# Designing a minibinder against a Micavibrio aeruginosavorus acetyltransferase family protein

Target sequence: MPPSRSAAPITLRRARPSDCDALCGIEMRNFVHDRLSARQMASHMTNPNAEFWVATDRQTGMICGYVLVFFHAVRGARIYSVVADKAHRGKGIGRALMTKAITVTNARKTPRLWLEVRTRNKAAIALYEKLGFVPYRRVPAYYSDGADALKMLLNL

Starting binder, 66 residues: SIMKRLIAEQEQILEDLGIEKDEDAKELIEMHKEAEAAGDEKKFAKLQSDFPLFIMEYKMRKGSQN

Computed backbone of the complex, before any changes:
Amino acid sequence: MPPSRSAAPITLRRARPSDCDALCGIEMRNFVHDRLSARQMASHMTNPNAEFWVATDRQTGMICGYVLVFFHAVRGARIYSVVADKAHRGKGIGRALMTKAITVTNARKTPRLWLEVRTRNKAAIALYEKLGFVPYRRVPAYYSDGADALKMLLNL
Amino acid sequence: SIMKRLIAEQEQILEDLGIEKDEDAKELIEMHKEAEAAGDEKKFAKLQSDFPLFIMEYKMRKGSQN
Repeated sequence: MPPSRSAAPITLRRARPSDCDALCGIEMRNFVHDRLSARQMASHMTNPNAEFWVATDRQTGMICGYVLVFFHAVRGARIYSVVADKAHRGKGIGRALMTKAITVTNARKTPRLWLEVRTRNKAAIALYEKLGFVPYRRVPAYYSDGADALKMLLNL
Repeated sequence: SIMKRLIAEQEQILEDLGIEKDEDAKELIEMHKEAEAAGDEKKFAKLQSDFPLFIMEYKMRKGSQN
């Protein structure tokens, strides 16, 4: 049977204060260090220089991922964090969130979007390359556990 | 000049944090110097607003996750 064309399995919307408990849960499951607190999350939801979007399961409404992008006046836009919750694999969450980041960056007329990713995260790097990101710098021992980062750039 | 003084203060902040040799930090300083040399007060002010964001984000170093 071909999949239904009536609905995508996830929907995207702006984060809102009622999401903070669920977002903190995602942080705890997906990060060891540098977790965003509920206070920081709420602050980013009203920050005019940030785009904070959640992916929700269409049928349950559960938050299954998020993306947070910071906009700089000259340096461009930076994806600070993009998370596809491990419990919701196979739904294209990472690609949808990255596509949203690109869309909001274009809407803000920002010609440069960059990110850092662990060099060992080959799946993420492959996805980002398919979206047009190009590596431009490797940063040794970037993460607190000593892992290297790959810096990647999308020119828009 | 005010702009040159601000650049020197930013360079001192980067040195105190031990990140003055970071390539992004150096690029940000160079952008400030270029704006100052050109007399581009609007771009300089925008870069001044970018500097504390750079510092905050550098300390976090979260990056993207799938």

All structures and binding effects described here come from computation, not measurement.

## K46→L/Q65→L

Binder K46, in helix 3, lies against target A73 and V74. Q65, in the binder's tail, touches target F31 and pairs backbones with V82. Which binds more strongly, this candidate or the starting binder?

The candidate is predicted to be stronger and becomes the parent sequence. L46 keeps the same neighbours, while L65 keeps the backbone pairing, rests on target V82 and A124, and hydrogen-bonds to N121 through its backbone. Leucine plausibly suits both nonpolar spots, but neither change is tested alone.

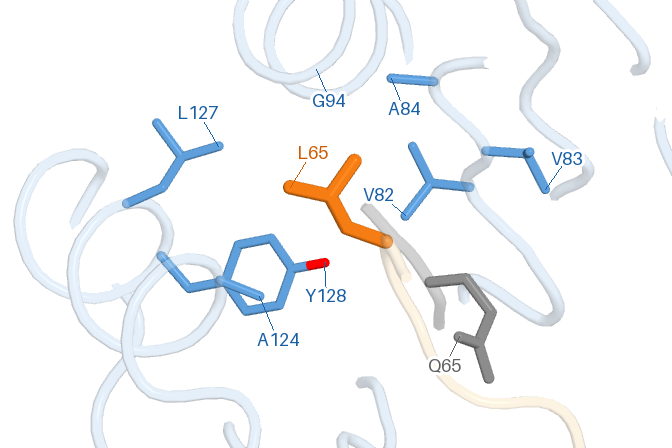
Q65→L near target V82, A124 and Y128, with the old side chain gray, the new one orange and target residues blue. The close-ups each come from a single predicted structure, whose polar contacts are dashed; some don't hold up in repeat predictions, and the text doesn't count them.

## R61→Y

R61, in the binder's tail, leans on target Y142 and hydrogen-bonds to its backbone. Does tyrosine raise, lower or preserve binding?

It lowers predicted binding, so the parent sequence stays. Y61 touches target S144 instead, and binder M60 loses contact with target F70. The rigid ring may disturb how the end of helix 3 sits.

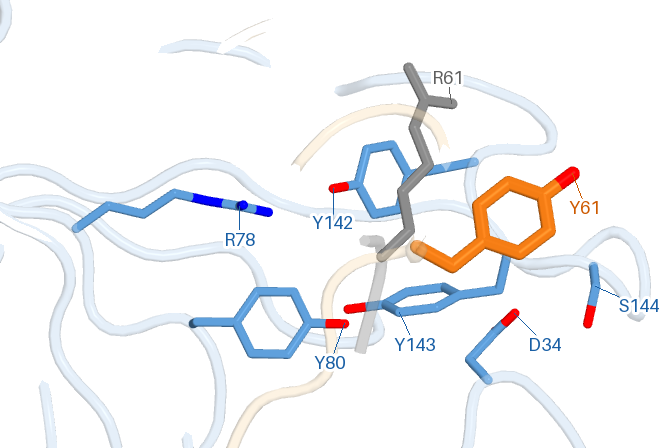
R61→Y near target Y142, Y143 and S144.

## L47→G/M60→E/R61→A

In helix 3, binder L47 touches target V74, while M60 lies on target F70 and Y80. R61 holds target Y142. Is this candidate weaker or stronger?

Much weaker, by prediction, and it is dropped. The binder shifts: G47 only grazes target V74, E60 reaches Q40 and H44, and A61 bonds through its backbone to Y80. Lost nonpolar contact and a helix-loosening glycine could both contribute.

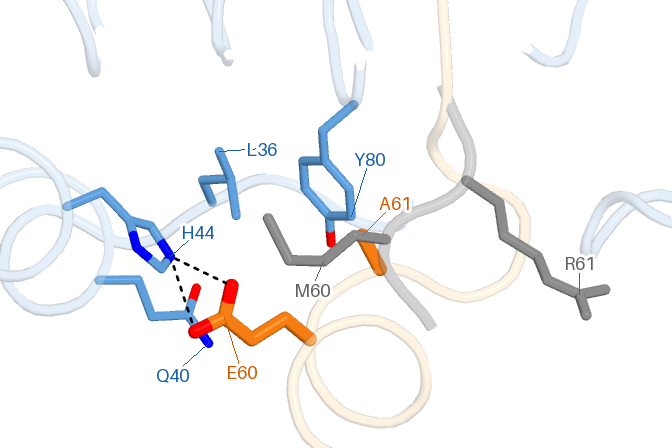
M60→E/R61→A near target Q40, H44 and Y80, with the old binder overlaid on the new pose.

## D50→M

Binder D50, in helix 3, nestles against the target's H72–R75 loop and hydrogen-bonds to the backbone of A73, V74 and R75. What does methionine do to binding?

It severely impairs predicted binding and is not kept. The candidate has no reliable modelled placement on the target. Methionine probably cannot replace a carboxylate that accepts hydrogen bonds from the loop's backbone NH groups.

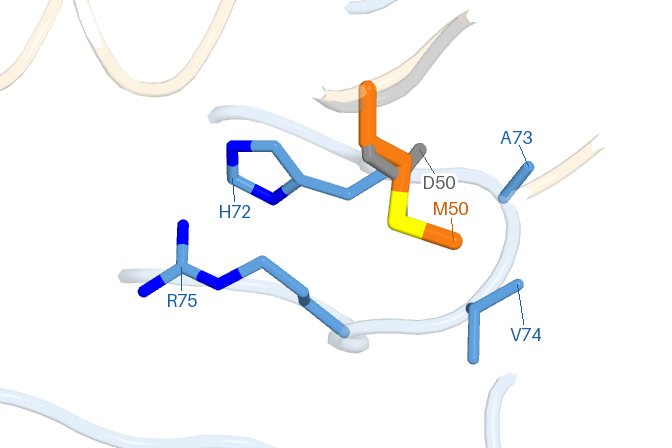
D50→M beside target H72, A73, V74 and R75, overlaid on the parent's pose.

## H32→T/Q48→M/R61→G

Binder H32 in helix 2 and Q48 in helix 3 make no lasting target contact, whereas R61 holds target Y142. Is this candidate likely to be stickier?

Yes, it is predicted to be stickier and becomes the parent sequence. T32 and M48 also stay clear of the target. The pose shifts, G61 bonds through its backbone to target Y80, and binder M56 gains target H44 and F70, with M60 also reaching H44. Glycine's flexibility may let the tail settle differently, though its share is not isolated.

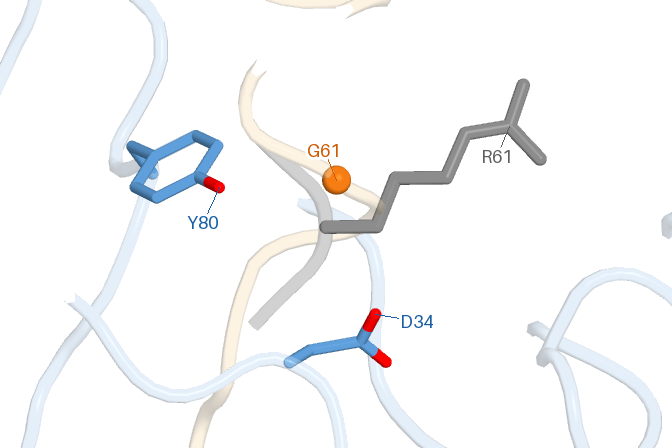
R61→G near target D34 and Y80, with the old binder overlaid on the new pose.

## E57→D

Binder E57, in helix 3, touches target F70, hydrogen-bonds to H72 and forms a salt bridge with R78. Which binds more strongly, the candidate or the parent sequence?

The parent sequence is far stronger in the prediction and stays. D57 retains target F70 and H72, but only a backbone hydrogen bond links it to R78. The pose shifts, and binder M56 leaves target H44 and F70. Aspartate has the same charge but seems too short for the salt bridge.

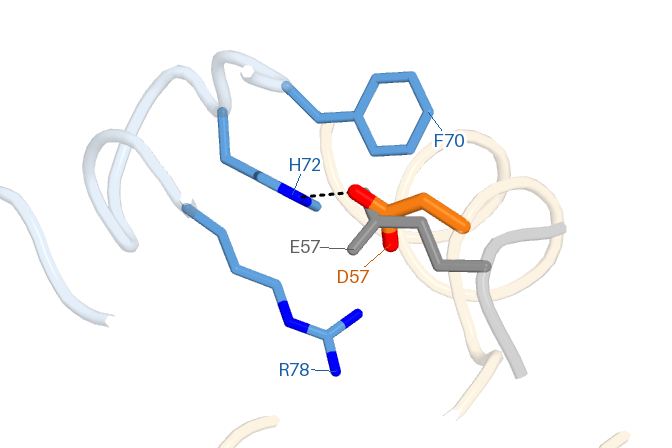
E57→D beside target F70, H72 and R78.

## L47→I/M60→T

Binder L47 touches target V74. M60 spans target H44, F70 and Y80, also bonding to Y80 through its backbone. Does this pair raise, lower or preserve binding?

It lowers predicted binding sharply and is discarded. I47 still touches target V74, though binder L46 no longer does, and T60 keeps only Y80. Threonine probably lacks the reach to cover this aromatic patch, and both new residues are β-branched, which helices tend to disfavor.

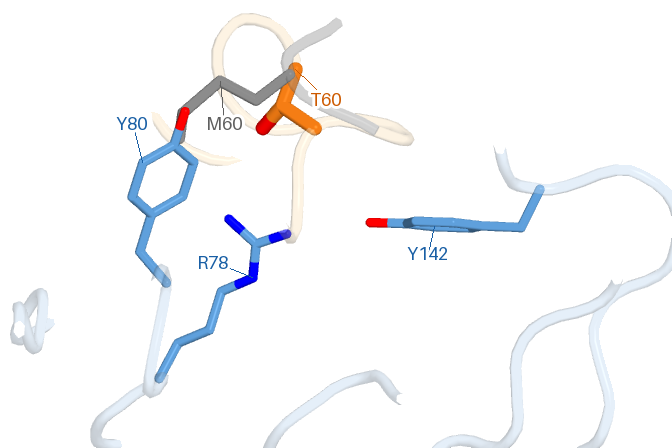
M60→T near target R78, Y80 and Y142, with the old binder overlaid on the new pose.

## P52→K

Binder P52 sits within helix 3 and has no persistent target contact. Is the binder weaker or stronger with lysine?

Stronger, the prediction says, and this becomes the parent sequence. K52 does not engage the target either, but binder D24 gains a salt bridge to target R75, E23 meets R137, and D50 regains V74. Proline interrupts helical hydrogen bonding, so replacing it may steady the helix that presents D50 and E57.

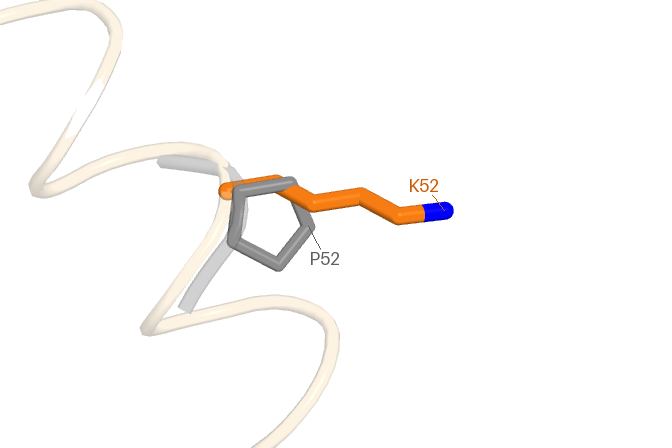
P52→K, with no target residue near enough to be drawn.

## D50→G

Binder D50 still grips the backbone of target A73, V74 and R75. What does removing its side chain do to binding?

It greatly impairs predicted binding, so D50 stays. No dependable complex emerges. Glycine adds no bulk, which suggests that the missing carboxylate, rather than crowding alone, is the problem at this position.

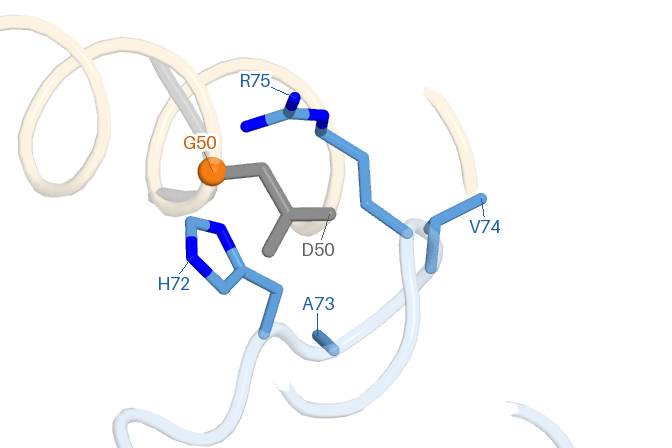
D50→G beside target H72, A73, V74 and R75, overlaid on the parent's pose.

## G63→H

G63, in the binder's tail, makes a backbone hydrogen bond to target Y80. Is histidine likely to make the binder stickier?

No, predicted binding is about unchanged, and the parent sequence stays. H63 hydrogen-bonds to target E27, D34 and S81 and touches F31, L36 and Y80. Binder S64, however, loses its backbone bonds to target Y80 and S81, so gains and losses may cancel.

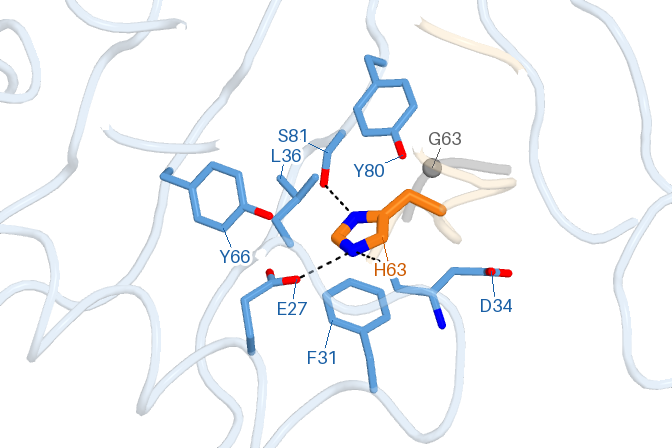
G63→H among target E27, F31, D34, L36, Y80 and S81.

## E27→V/L28→H

In helix 2, the binder's own E27 forms a salt bridge with target R137, and L28 rests against target R75. Which binds more strongly, the candidate or the parent sequence?

The parent sequence is predicted to, and it is retained. V27 touches target R75, H28 makes no lasting contact, and binder D50 loses its hold on R75. Giving up an acid beside this basic patch and weakening the loop grip are both plausible costs.

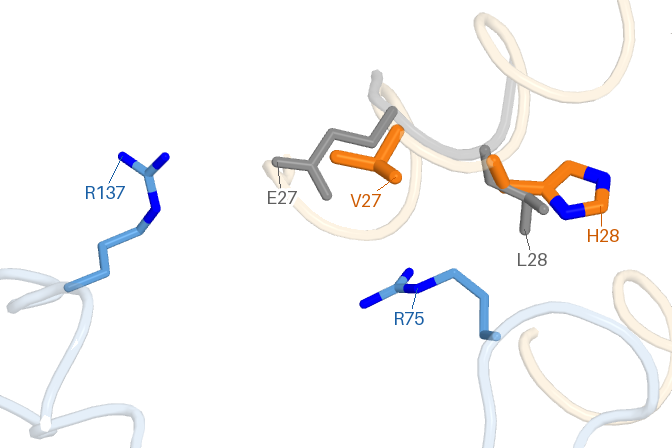
E27→V/L28→H near target R75 and R137.

## D50→F

Binder D50 fits closely against the target's H72–R75 loop. Does an aromatic ring here raise, lower or preserve binding?

It lowers predicted binding drastically and is rejected. The model cannot settle on a bound position. Like methionine and glycine, phenylalanine offers no carboxylate, and extra nonpolar surface apparently cannot compensate.

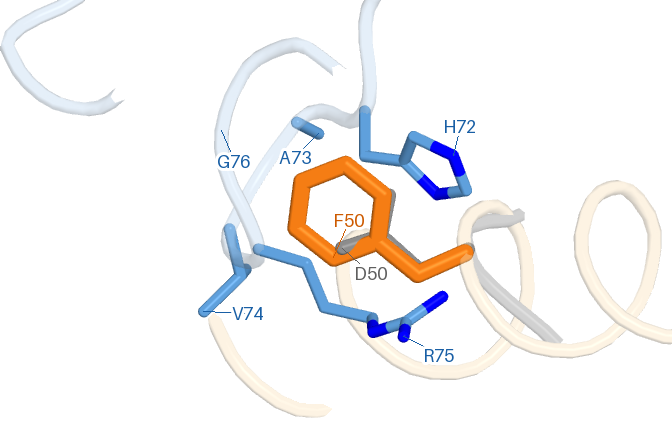
D50→F beside target H72 through G76, overlaid on the parent's pose.

## L65→F

L65, in the binder's tail, now lies against target S81, V82, L115 and Y128. Is the binder weaker or stronger with phenylalanine?

Neither, as predicted, so L65 stays. F65 keeps those neighbours and adds target I79, Y80 and E116, while binder G63 and S64 lose backbone bonds to Y80. The ring seems to fit at the expense of the tail's backbone pairing.

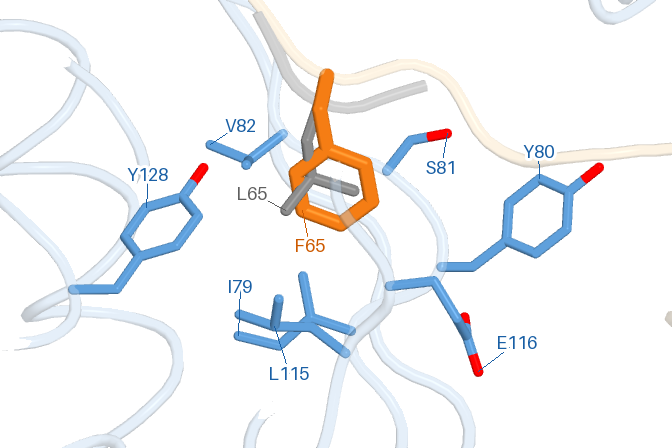
L65→F among target I79, Y80, V82, L115 and Y128.

## D22→E/T32→H/L65→R

Binder D22, in a loop, and T32, in helix 2, have no regular target partners. L65 sits by target V82, L115 and Y128. What do these changes do to binding?

They leave predicted binding about unchanged and are not adopted. E22 and H32 stay off the target. R65 turns toward target F31, forming a salt bridge with target E27 and hydrogen bonds with D34 and Y66. These may offset the loss of leucine's contacts and of backbone bonds to target Y80 and S81.

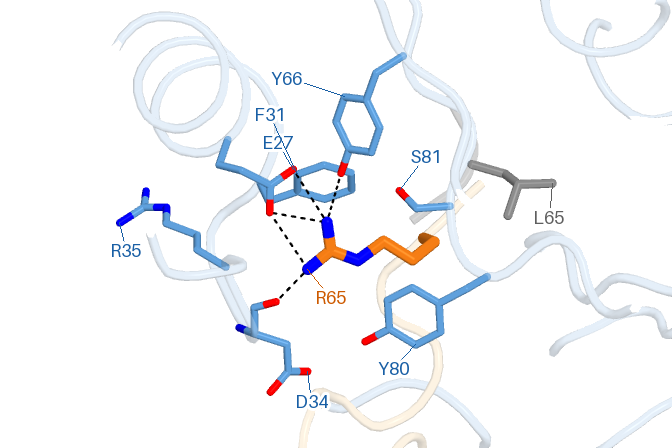
L65→R near target E27, F31, D34 and Y66.

## L65→K

Binder L65 occupies the largely nonpolar site by target V82 and L115. Is lysine alone likely to make the binder stickier?

No, predicted binding is about the same, and the parent sequence stays. K65 lies along target I79, V82 and E116 and hydrogen-bonds to the backbone of I79, Y80 and E116. Its carbon chain may stand in for leucine while its amine finds polar partners.

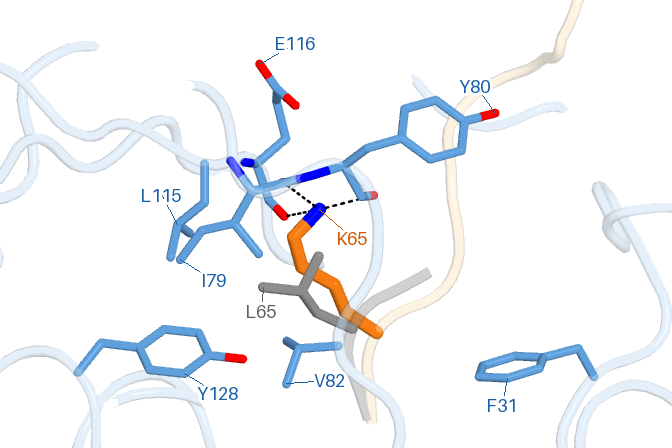
L65→K near target I79, Y80, V82 and E116.

## E23→N/E57→D

Binder E23, in helix 2, touches target R137, while E57 engages target F70, H72 and R78. Which binds more strongly, the candidate or the parent sequence?

The parent sequence does by a wide predicted margin, and it stays. The candidate lacks a trustworthy bound pose. E57→D was already very costly alone, so it could explain this result, leaving the effect of E23→N unknown.

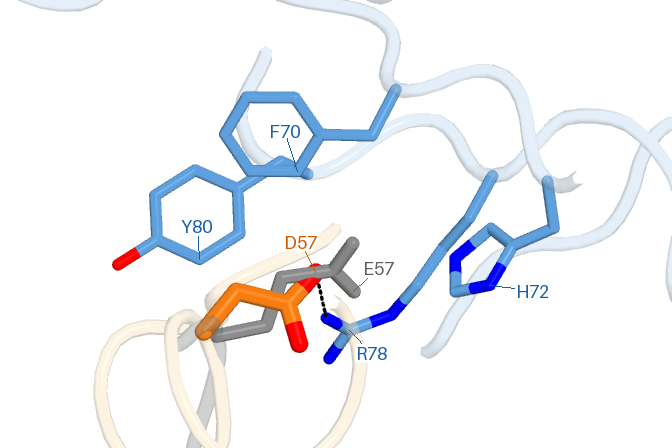
E57→D near target F70, H72, R78 and Y80.

## E27→T/L53→Y/G63→F

Binder E27 pairs with target R137, L53 in helix 3 touches target H72, and G63 bonds to target Y80. Do these changes raise, lower or preserve binding?

They lower predicted binding and are set aside. T27 loses the salt bridge, and Y53 only brushes target N49 and H72. F63 spreads over target D34, R35, L36, Y80 and S81, but binder M60 and S64 lose backbone bonds to Y80. The losses appear to outweigh the ring's contacts, though no single change can be blamed.

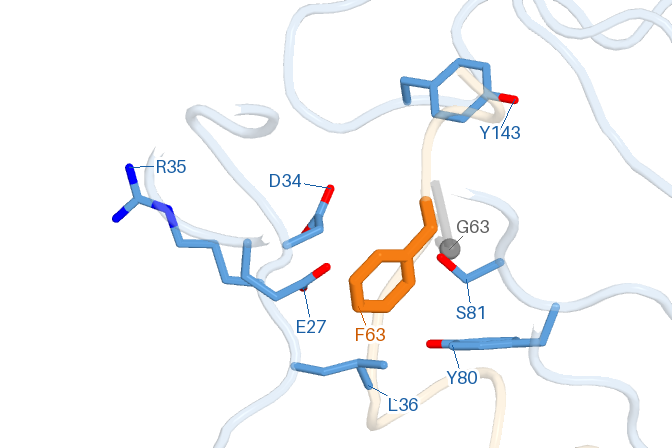
G63→F near target D34, R35, L36, Y80 and S81.

## D50→S/F54→I/N66→I

Binder D50 grips the target loop, while F54 in helix 3 skims target H72 and R75. The terminal N66 hydrogen-bonds to target N30, V82 and A84. Is this candidate weaker or stronger?

Far weaker, by prediction, and it is not kept. No convincing complex is modelled. Serine is polar but short and uncharged, so losing D50 is the likeliest cause, although the other changes may contribute.

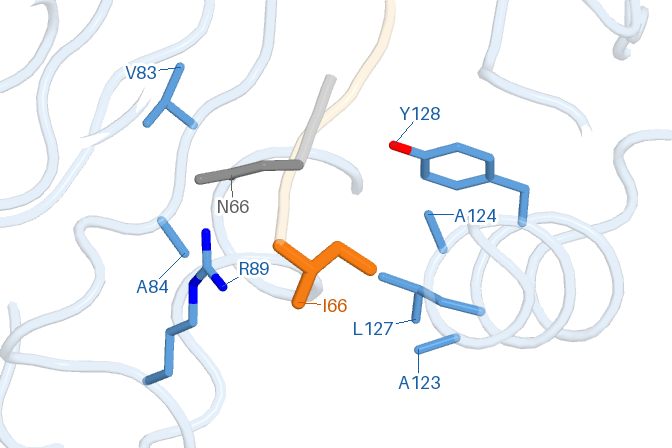
N66→I near target V83, A84, A124 and Y128.

## G63→H/L65→E

Binder G63 bonds to target Y80, and L65 sits against target V82, L115 and Y128. What does this pair do to binding?

It leaves predicted binding about level, so the parent sequence stays. H63 again hydrogen-bonds to target E27 and S81. E65 moves to target V117 and hydrogen-bonds to N121 and the R118 backbone. The tail seems flexible enough to trade one set of partners for another.

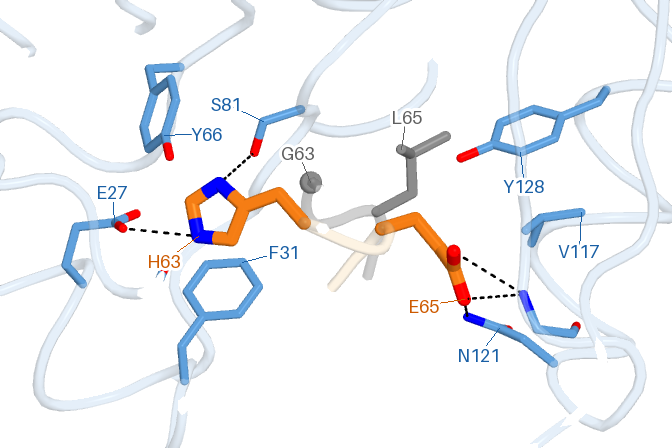
G63→H/L65→E near target E27, F31, S81, V117, R118 and N121.

## What this target wants from a binder

The best design carries H32→T/K46→L/Q48→M/P52→K/R61→G/Q65→L and is predicted to bind far better than the start, with a confidently modelled interface.

Its sequence: SIMKRLIAEQEQILEDLGIEKDEDAKELIEMTKEAEAAGDEKKFALLMSDFKLFIMEYKMGKGSLN

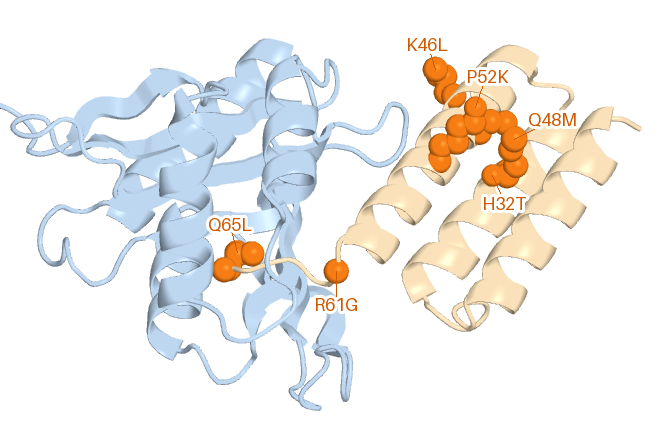
The final complex, with the target pale blue, the binder pale orange and side chains that differ from the start as orange spheres.

The predictions favor two precisely placed acids on helix 3: aspartate at 50 for the backbone of target A73–R75, and glutamate at 57 to reach target H72 and R78. Around them they favor nonpolar side chains, with L46 and L47 against target V74, L53 against H72, and M56 and M60 over H44 and F70. Acidic D24 and E27 on helix 2 complement target R137 and its basic neighbours. Support for these surrounding positions comes from modelled contacts and combined changes, so it is less direct.

In the tail, the predictions favor backbone hydrogen bonds along target Y80–V82, with glycine at 61 in the best design. Position 65 accepts nonpolar, aromatic or charged side chains, and 63 accepts histidine, but none of these alternatives improves on the best design.

The predictions argue against replacing D50, shortening E57, placing tyrosine at 61 or keeping proline at 52. They also warrant caution about giving up M60 or binder E27, and about adding side-chain contacts that displace the tail's backbone bonds.